Biochemist: The target is a glycine zipper domain-containing protein from Pseudomonadota, and the binder is a nanobody. Both are numbered sequentially along the chain.

Target: MQFNIEDVRDIAKLLGAIRVMAKGKFKVSKELLDEVLTRLHSIAKERGIAIKIVSPSGERIIEFTAHGVIVGAMVGFYVGQLPGALIGAVVGGFAGYCAAHTRLVMDRPDDSDHVVVQIA

Starting nanobody: QVQLQESGGGLVQAGGSLRLSCTASGRITDIFRIGWFRQAPGKEREFVATVIWSTGRTDYADSVKGRFTISRDNAKNTVYLQMNSLKPEDTAVYYCAAGGSAKRFTEETADYWGQGTQVTVSS

This is the structural model for those sequences.
Amino acid sequence: MQFNIEDVRDIAKLLGAIRVMAKGKFKVSKELLDEVLTRLHSIAKERGIAIKIVSPSGERIIEFTAHGVIVGAMVGFYVGQLPGALIGAVVGGFAGYCAAHTRLVMDRPDDSDHVVVQIA
Amino acid sequence: QVQLQESGGGLVQAGGSLRLSCTASGRITDIFRIGWFRQAPGKEREFVATVIWSTGRTDYADSVKGRFTISRDNAKNTVYLQMNSLKPEDTAVYYCAAGGSAKRFTEETADYWGQGTQVTVSS
């Protein structure tokens, strides 16, 4: 099933699915991507888990942990600019401290005003 | 639930200035865009200005560009509409409005509305 996130109130659907480890495919408006990324960081801190966002080929795009944010080399291609709130949280080399994680696959179709996020 | 409360309306002479305020309360996280519409007597309500709560990006109706400025103070959950070089045709009830949609800010995408504040610009 695919859910559309075109309203900040719809972001709760994605966050709720992550909290209960449910599967799902989400079409996220690029205008809301900053808010989604910020809230994913907050969940990772709140629950003490890693939320790993990867490309369709499995390469790290960005990872949120209880200790900070880890960025992949291609983060700019998929995400564009990091929200300012996240830039100060970027850390290196802490990927091994979280025992549990959620894996999200992010695809950025050309000529689209949306990003596709799938909970794997 | 979001409640919006306007203030700052009144009577002003043409060429004058006025500042409107709108304070949001309740579930502020339900707001993506917040801004102003206005309705002159006998006319349909029209968009005036909006700001994206998180980024501060603004947009204006062509009729007010260069004269009106929308700004926000997130610490006070308040937006302001600074209205300069006022004209008699700016006379209207001004409504604060807010919505969570990422789509264009319209009456259809604005979910929360204030009661309105009257602005009267005299010749």

Structural biologist: The structures and every gain or loss we discuss are computed, not measured: each effect comes from comparing how a structure prediction model scores the interfaces.

Biochemist: The first mutant makes two changes in CDR3, G100H and S101Y. How does it compare with the starting design?

Structural biologist: It is predicted to bind much more weakly, so the starting design remains the incumbent. There, Gly100 pairs backbone to backbone with the target's Val8, and the backbone of Ser101 hydrogen-bonds to the target's Asp7. With His100 and Tyr101 the model no longer places the nanobody with confidence, so no new contacts can be read. One plausible reason is bulk: both new side chains are far larger than the ones they replace.

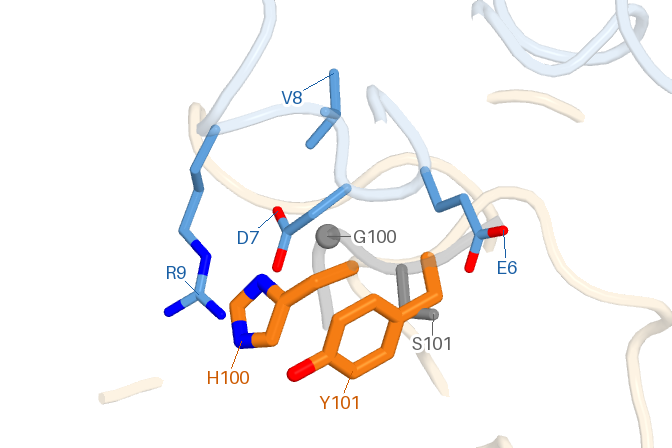
Close-up of G100H and S101Y, with the old side chains in gray, the new ones in orange and the target's Glu6, Asp7, Val8 and Arg9 in blue. Each close-up shows one of several predicted models, with close polar atoms joined by dashes; the text goes by what most predictions agree on, which may be fewer bonds.

Biochemist: The next mutant spreads four changes over two loops: D30N in CDR1, and G100P, K103R and Y112L in CDR3. What happens to it?

Structural biologist: Computed binding goes down sharply, and the incumbent stays. In the incumbent, Asp30 lies against the target's Arg9, Tyr112 hydrogen-bonds to that same arginine, and Lys103 only grazes the target's Glu6. The mutant has no reliable pose. D30N gives up a negative charge beside an arginine, and Y112L gives up a hydroxyl, so weaker contact with Arg9 may contribute. Proline at 100 is also suspect, since it lacks the backbone NH that other residues have. The four changes can't be separated.

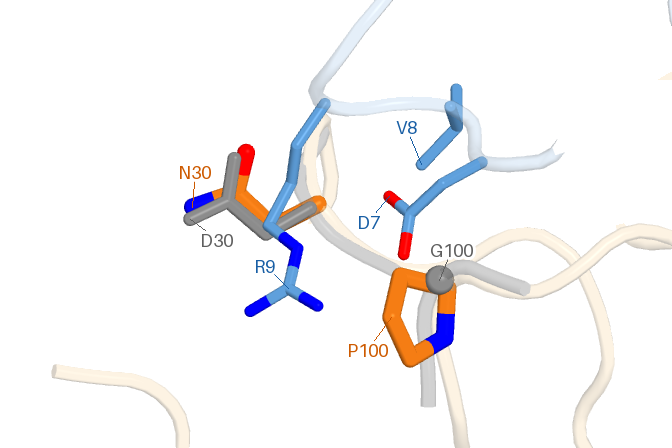
Close-up of G100P and D30N beside the target's Asp7, Val8 and Arg9.

Biochemist: Back to the tip of CDR3, with G100N and S101N. Asparagine is polar and only moderately large. Does the model accept it?

Structural biologist: No, this mutant is much less likely to bind, by the model, and the incumbent is kept. The backbone links from Gly100 to Val8 and from Ser101 to Asp7 can no longer be seen, because the predicted placement is unreliable. Asparagine is smaller than histidine or tyrosine, but it still puts a side chain at 100 where glycine has none, and that may be enough to disturb a close backbone pairing.

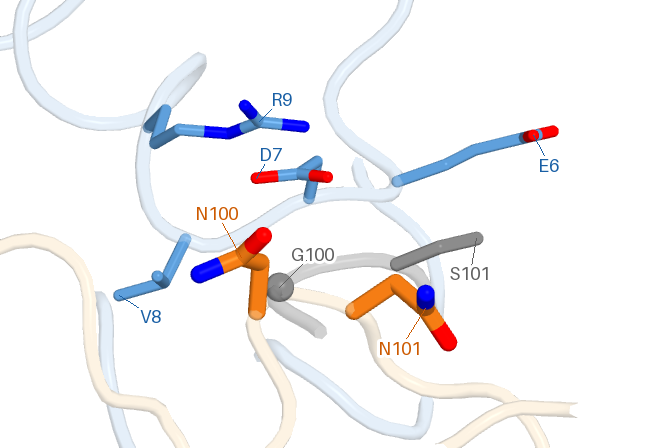
Close-up of G100N and S101N beside the target's Glu6, Asp7, Val8 and Arg9.

Biochemist: Suppose Asn100 is kept and the neighbor is made small instead: G100N with S101A, on the same incumbent.

Structural biologist: That is also expected to reduce affinity by a large margin, so nothing is carried forward. Alanine is no bulkier than serine, so crowding at 101 can't be the explanation here. Both asparagine mutants share G100N, which makes that change the likelier culprit. This remains an inference, since neither mutant tests it alone. Once more the pose is too uncertain to show what replaces the lost contacts.

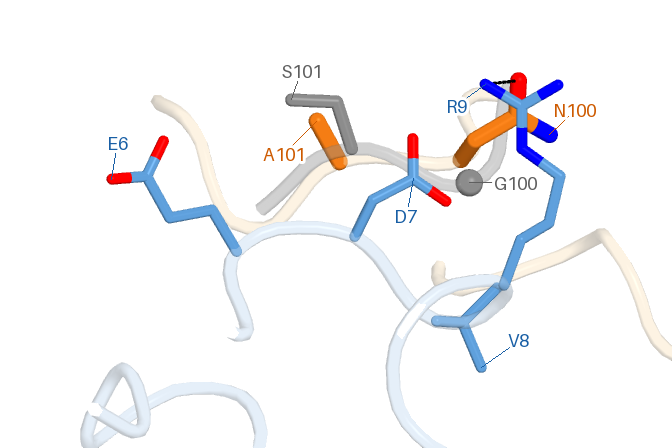
Close-up of G100N and S101A beside the target's Glu6, Asp7, Val8 and Arg9.

Biochemist: Now away from CDR3. This mutant carries F32V in CDR1 and S54K in CDR2. Lysine would sit near the target's Glu35, so does the charge help?

Structural biologist: Not in this combination: the mutant is predicted to bind far more weakly, and the incumbent stands. Before the change, Phe32 rests on the target's Val8, Glu31 and Leu32, while Ser54 only brushes Glu35. Afterwards there is no trustworthy pose. Valine is greasy but smaller than phenylalanine and has no ring, so it probably covers that patch less well. Whether Lys54 helps or hurts can't be told from this pair.

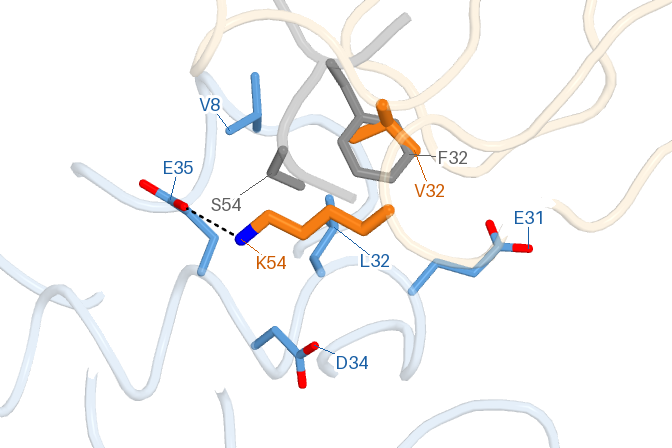
Close-up of F32V and S54K beside the target's Val8, Glu31, Leu32, Asp34 and Glu35.

Biochemist: Next come two quiet-looking changes, I31T in CDR1 and T55S in CDR2.

Structural biologist: Computed binding goes up, and this mutant becomes the incumbent, with Thr31 and Ser55 carried forward. The contacts don't explain why. Residue 31 has only a marginal touch on the target's Val8, as isoleucine and as threonine alike, and residue 55 has no steady contact in either form. The gain belongs to the pair, and its cause stays open.

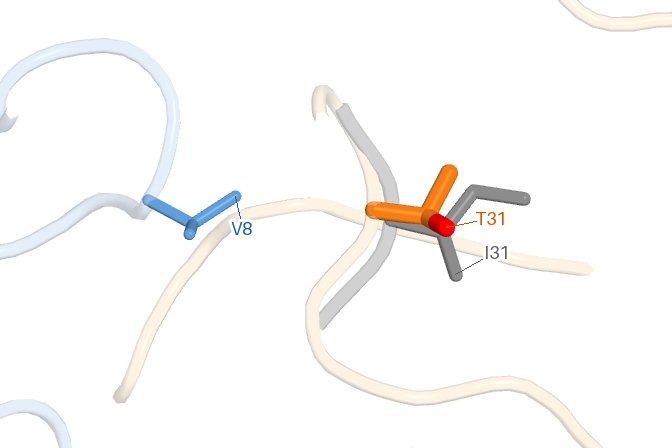
Close-up of I31T beside the target's Val8.

Biochemist: On that new incumbent, two CDR1 changes: T29K and F32H. Is histidine a fair stand-in for phenylalanine?

Structural biologist: By the model, yes: predicted affinity is essentially unchanged, so the incumbent is retained. His32 still lies against the target's Val8 and Leu32, though not Glu31. Residue 29 loses the hydrogen bond its backbone made to the target's Arg39, and Lys29 merely skims Val8 and Arg39. Meanwhile Ala102 in CDR3 gains contact with Glu6. Histidine is also a flat aromatic ring, which may be why it can take over much of phenylalanine's role.

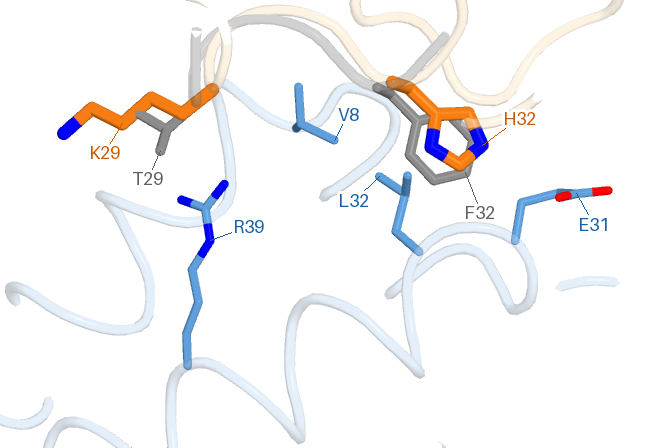
Close-up of F32H and T29K beside the target's Val8, Glu31, Leu32 and Arg39.

Biochemist: The following mutant returns to CDR3 with S101K and D111Q. A lysine near the target's Asp7 sounds attractive.

Structural biologist: Even so, it is expected to reduce affinity greatly, and the incumbent stays. Asp111 forms a salt bridge with the target's Arg9, although it also sits near Asp7, a like charge. Glutamine is neutral, so it can't keep that salt bridge, which is a reasonable suspect for the loss. The pose is not dependable enough to show whether Lys101 ever reaches Asp7.

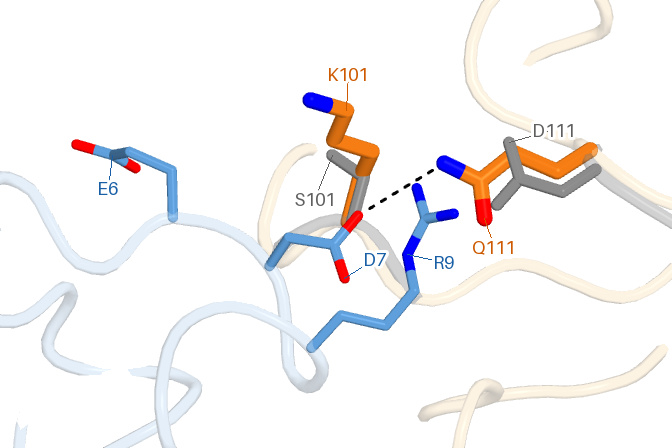
Close-up of S101K and D111Q beside the target's Glu6, Asp7 and Arg9.

Biochemist: T29K and F32H come back, now joined by S54I in CDR2 and K103R in CDR3. What do the four do together?

Structural biologist: This mutant is predicted to bind more tightly, and all four changes enter the incumbent. Ile54 now lies against the target's Asp34 and Thr38, where Ser54 had only a slight touch on Glu35. His32 keeps its hold on Val8 and Leu32, and the backbone of Lys29 keeps its hydrogen bond to Arg39. Arg103 has no steady contact. Since T29K and F32H alone were neutral, the gain seems to need S54I, K103R or both. The larger greasy surface of Ile54 is the more visible candidate.

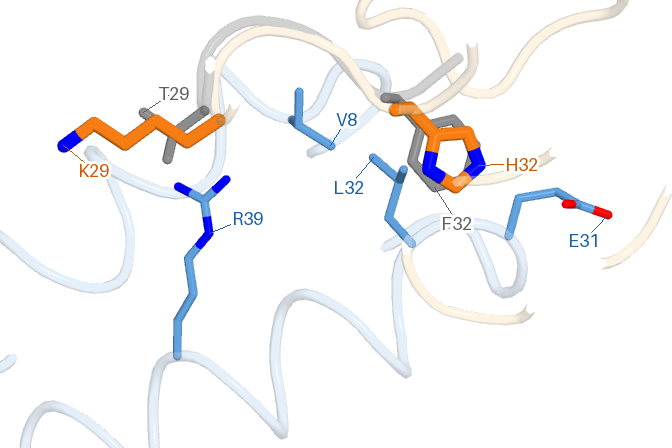
Close-up of F32H and T29K beside the target's Val8, Glu31, Leu32 and Arg39.

Biochemist: Another set of four: I52T and S55L in CDR2, S101R and A102I in CDR3.

Structural biologist: Computed binding drops a long way, so the incumbent is unchanged. In it, Ala102 pairs backbone to backbone with the target's Glu6 and also touches Leu32, while Ser101 holds Asp7 through its backbone. Ile52 and Ser55 make only faint contact, with Glu31 and Asp34. The mutant has no confident placement. Isoleucine is much bulkier than alanine, so A102I may crowd a close contact, but four simultaneous changes leave the blame shared.

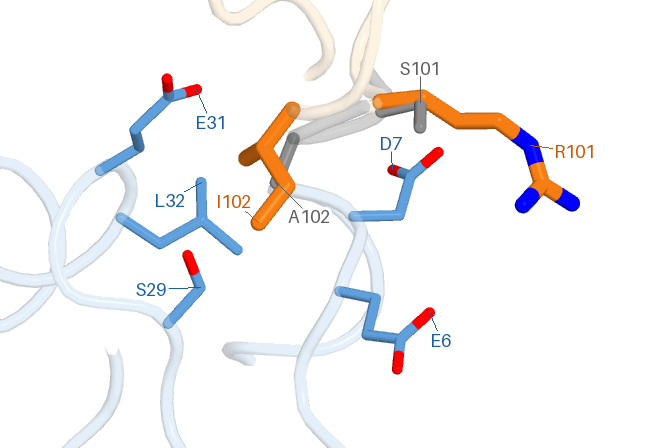
Close-up of A102I and S101R beside the target's Glu6, Asp7, Ser29, Glu31 and Leu32.

Biochemist: I52T appears again, this time with A110V in CDR3.

Structural biologist: Here the model expects enhanced affinity, and Thr52 and Val110 join the incumbent. It also suggests that I52T was not what sank the previous mutant. Neither changed residue gains a contact: Thr52 still just grazes Glu31, and Val110 has no steady one. The differences lie elsewhere. His32 now hydrogen-bonds to Glu31, Ser55 to Asp34, and Ile54 reaches Pro83, while Tyr112 loses its hydrogen bond to Arg9. How the two changes bring this about is not apparent.

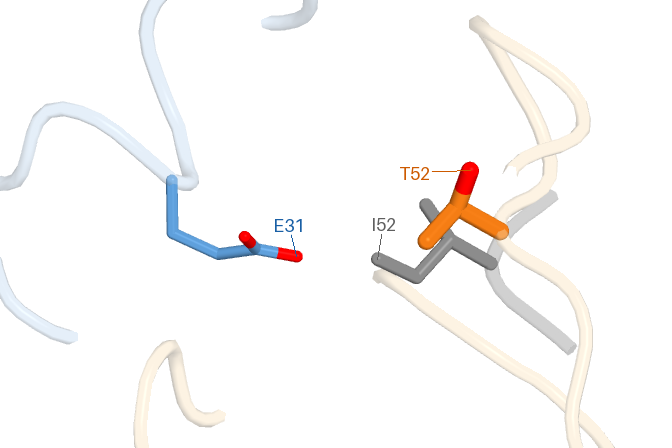
Close-up of I52T beside the target's Glu31.

Biochemist: Now H32F, which restores the original phenylalanine, together with I54T.

Structural biologist: This one is predicted to bind more weakly, and the incumbent holds. His32 touches Val8, Glu31 and Leu32 and hydrogen-bonds to Glu31 and Glu35. Phe32 keeps the touching but has no polar group for those bonds. Thr54 hydrogen-bonds to Glu35 but loses contact with Pro83. Arg57 in CDR2 also loses its links to Glu31 and Asp34, and Ser55 its bond to Asp34. Less greasy surface at 54 may matter, but the pair is not separated.

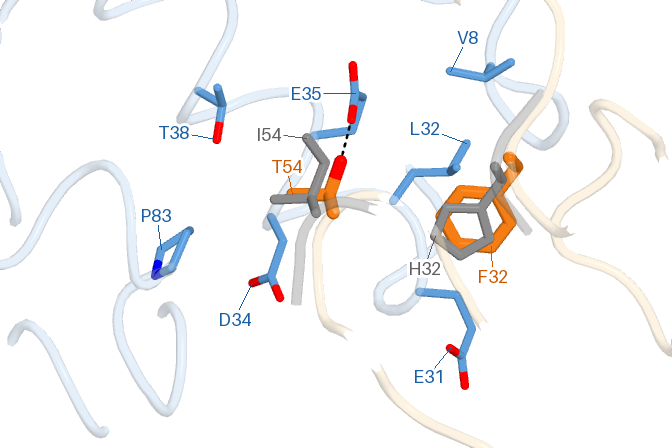
Close-up of H32F and I54T beside the target's Val8, Glu31, Leu32, Asp34, Glu35, Thr38 and Pro83.

Biochemist: Two more changes in CDR1: D30P and R33N.

Structural biologist: The mutant is far less likely to bind, by the model, and is not carried forward. Arg33 makes a salt bridge with the target's Glu31, and Asp30 lies against Arg9. Asparagine and proline are both uncharged, so each change removes a charge that faces its opposite. That probably contributes to the loss, though the pose is too uncertain to show what follows.

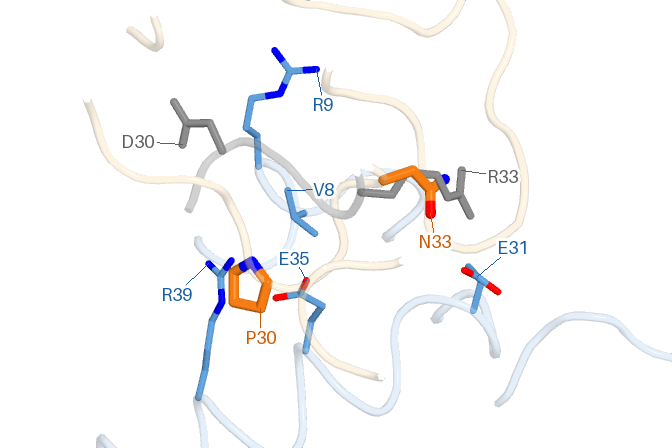
Close-up of D30P and R33N, with the mutant laid onto the earlier design's pose, beside the target's Val8, Arg9, Glu31, Glu35 and Arg39.

Biochemist: H32F again, but with I54S in place of the threonine.

Structural biologist: Computed binding goes down by a large margin, more than it did with threonine, and the incumbent remains. Phe32 sits as it did before, so the comparison between the two mutants isolates residue 54. Ser54 has only a slight touch on Glu35, whereas Thr54 rested on Asp34 and bonded to Glu35. Serine is the smaller side chain and lacks threonine's methyl group, which fits the deeper loss.

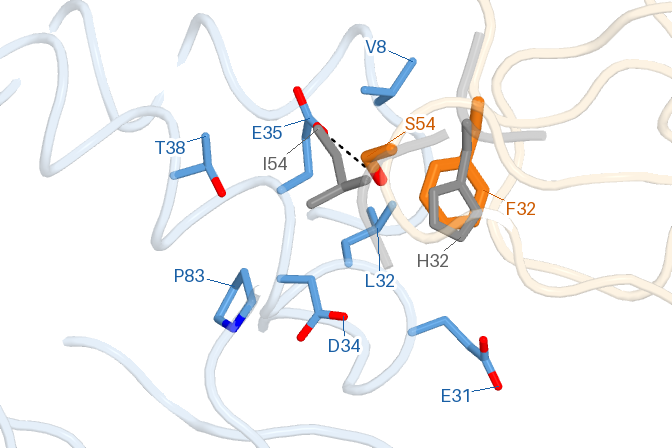
Close-up of H32F and I54S beside the target's Val8, Glu31, Leu32, Asp34, Glu35, Thr38 and Pro83.

Biochemist: What about H32V in CDR1 with D111E in CDR3? The second keeps the negative charge.

Structural biologist: Affinity is expected to fall steeply, so the incumbent is kept. Glu111 preserves the salt bridge with Arg9 and the uneasy closeness to Asp7. Val32, by contrast, touches only Leu32 and loses Val8, Glu31 and both hydrogen bonds. Backbone bonds from Lys29 to Arg39 and from Ser101 to Asp7 disappear too. The contacts point toward the smaller, ringless valine, without proving that D111E is harmless.

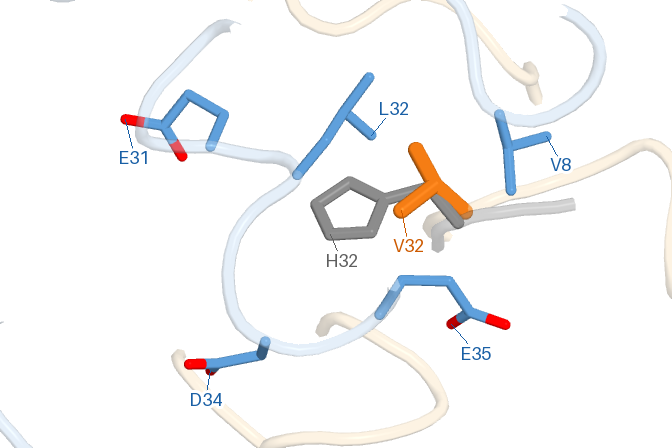
Close-up of H32V beside the target's Val8, Glu31, Leu32, Asp34 and Glu35.

Biochemist: The next mutant undoes several earlier steps: K29T, T31I and H32F in CDR1, with I54S in CDR2.

Structural biologist: It is predicted to bind much more weakly, and nothing changes in the incumbent. Thr29 loses the backbone bond to Arg39, Ile31 adds nothing, and Phe32 makes no hydrogen bonds. Ser54 does bond to Glu35 here, but without the contact Ile54 made with Asp34 and Pro83. One polar bond apparently doesn't repay that lost surface, although the other three changes may share the cost.

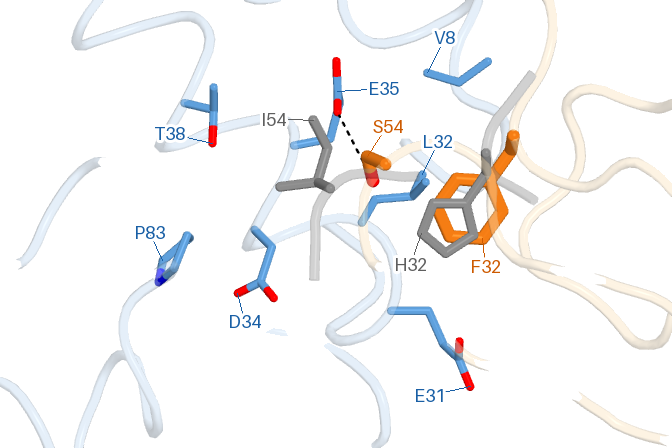
Close-up of H32F and I54S beside the target's Val8, Glu31, Leu32, Asp34, Glu35, Thr38 and Pro83.

Biochemist: And H32K with I54N? Lysine would bring a positive charge close to Glu31 and Glu35.

Structural biologist: The model still foresees a large loss of affinity, and the incumbent stays in place. No dependable pose emerges, so any pairing between Lys32 and the glutamates can't be confirmed. What the changes remove is clearer: an aromatic ring at 32 and a greasy side chain at 54. Charge alone probably doesn't make up for them.

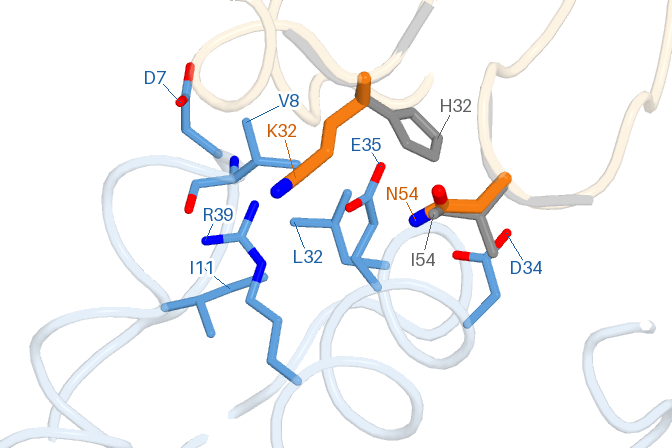
Close-up of H32K and I54N, with the mutant laid onto the earlier design's pose, beside the target's Asp7, Val8, Ile11, Leu32, Asp34, Glu35 and Arg39.

Biochemist: Which design is left as the best, and how does it differ from the start?

Structural biologist: It is the incumbent that took in I52T and A110V. It carries eight changes in all: T29K, I31T, F32H, I52T, S54I, T55S, K103R and A110V. It is predicted to bind much more tightly than the starting design, with moderate confidence in the interface.

Final nanobody: QVQLQESGGGLVQAGGSLRLSCTASGRIKDTHRIGWFRQAPGKEREFVATVTWISGRTDYADSVKGRFTISRDNAKNTVYLQMNSLKPEDTAVYYCAAGGSARRFTEETVDYWGQGTQVTVSS

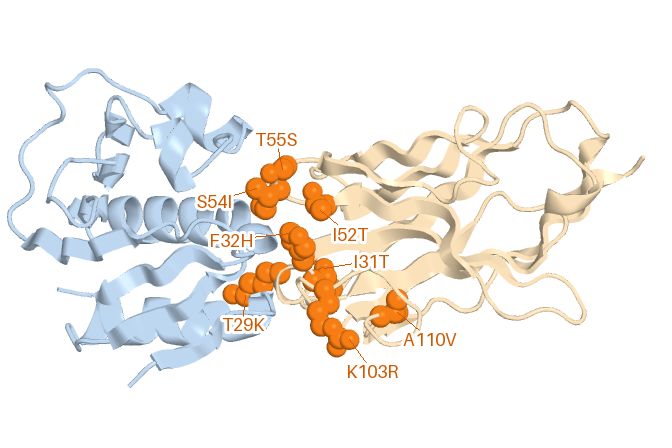
The whole final complex, with the target in pale blue, the nanobody in pale orange and the side chains that differ from the start as orange spheres.

Biochemist: So what does this target want from a binder?

Structural biologist: The predictions favor a nanobody that matches three features: an acidic stretch at Glu31, Asp34 and Glu35, small greasy patches at Val8, Leu32 and Pro83, and the positive Arg9.

At 32, they favor an aromatic ring. Histidine and phenylalanine both fit, and histidine can add hydrogen bonds to the glutamates. Valine and lysine appear only in mutants that lose badly, always with a partner change. At 54, a greasy side chain of isoleucine's size looks best. Threonine costs less than serine beside Phe32, and asparagine and lysine also sit in losing pairs.

Arginines at 33 and 57 suit the acidic stretch, though 57 was never changed and 33 only alongside D30P. Acids at 30 and 111 suit Arg9, and neutral replacements there appear only in losing combinations.

In CDR3, keep Gly100, Ser101 and Ala102, whose backbones hold Val8, Asp7 and Glu6. Every replacement tried at these three positions loses heavily, but never as a single change, so the warning is strong for the segment and less certain for each residue. Avoid adding bulk at 100 above all, and don't expect an extra positive charge at 101 to rescue binding.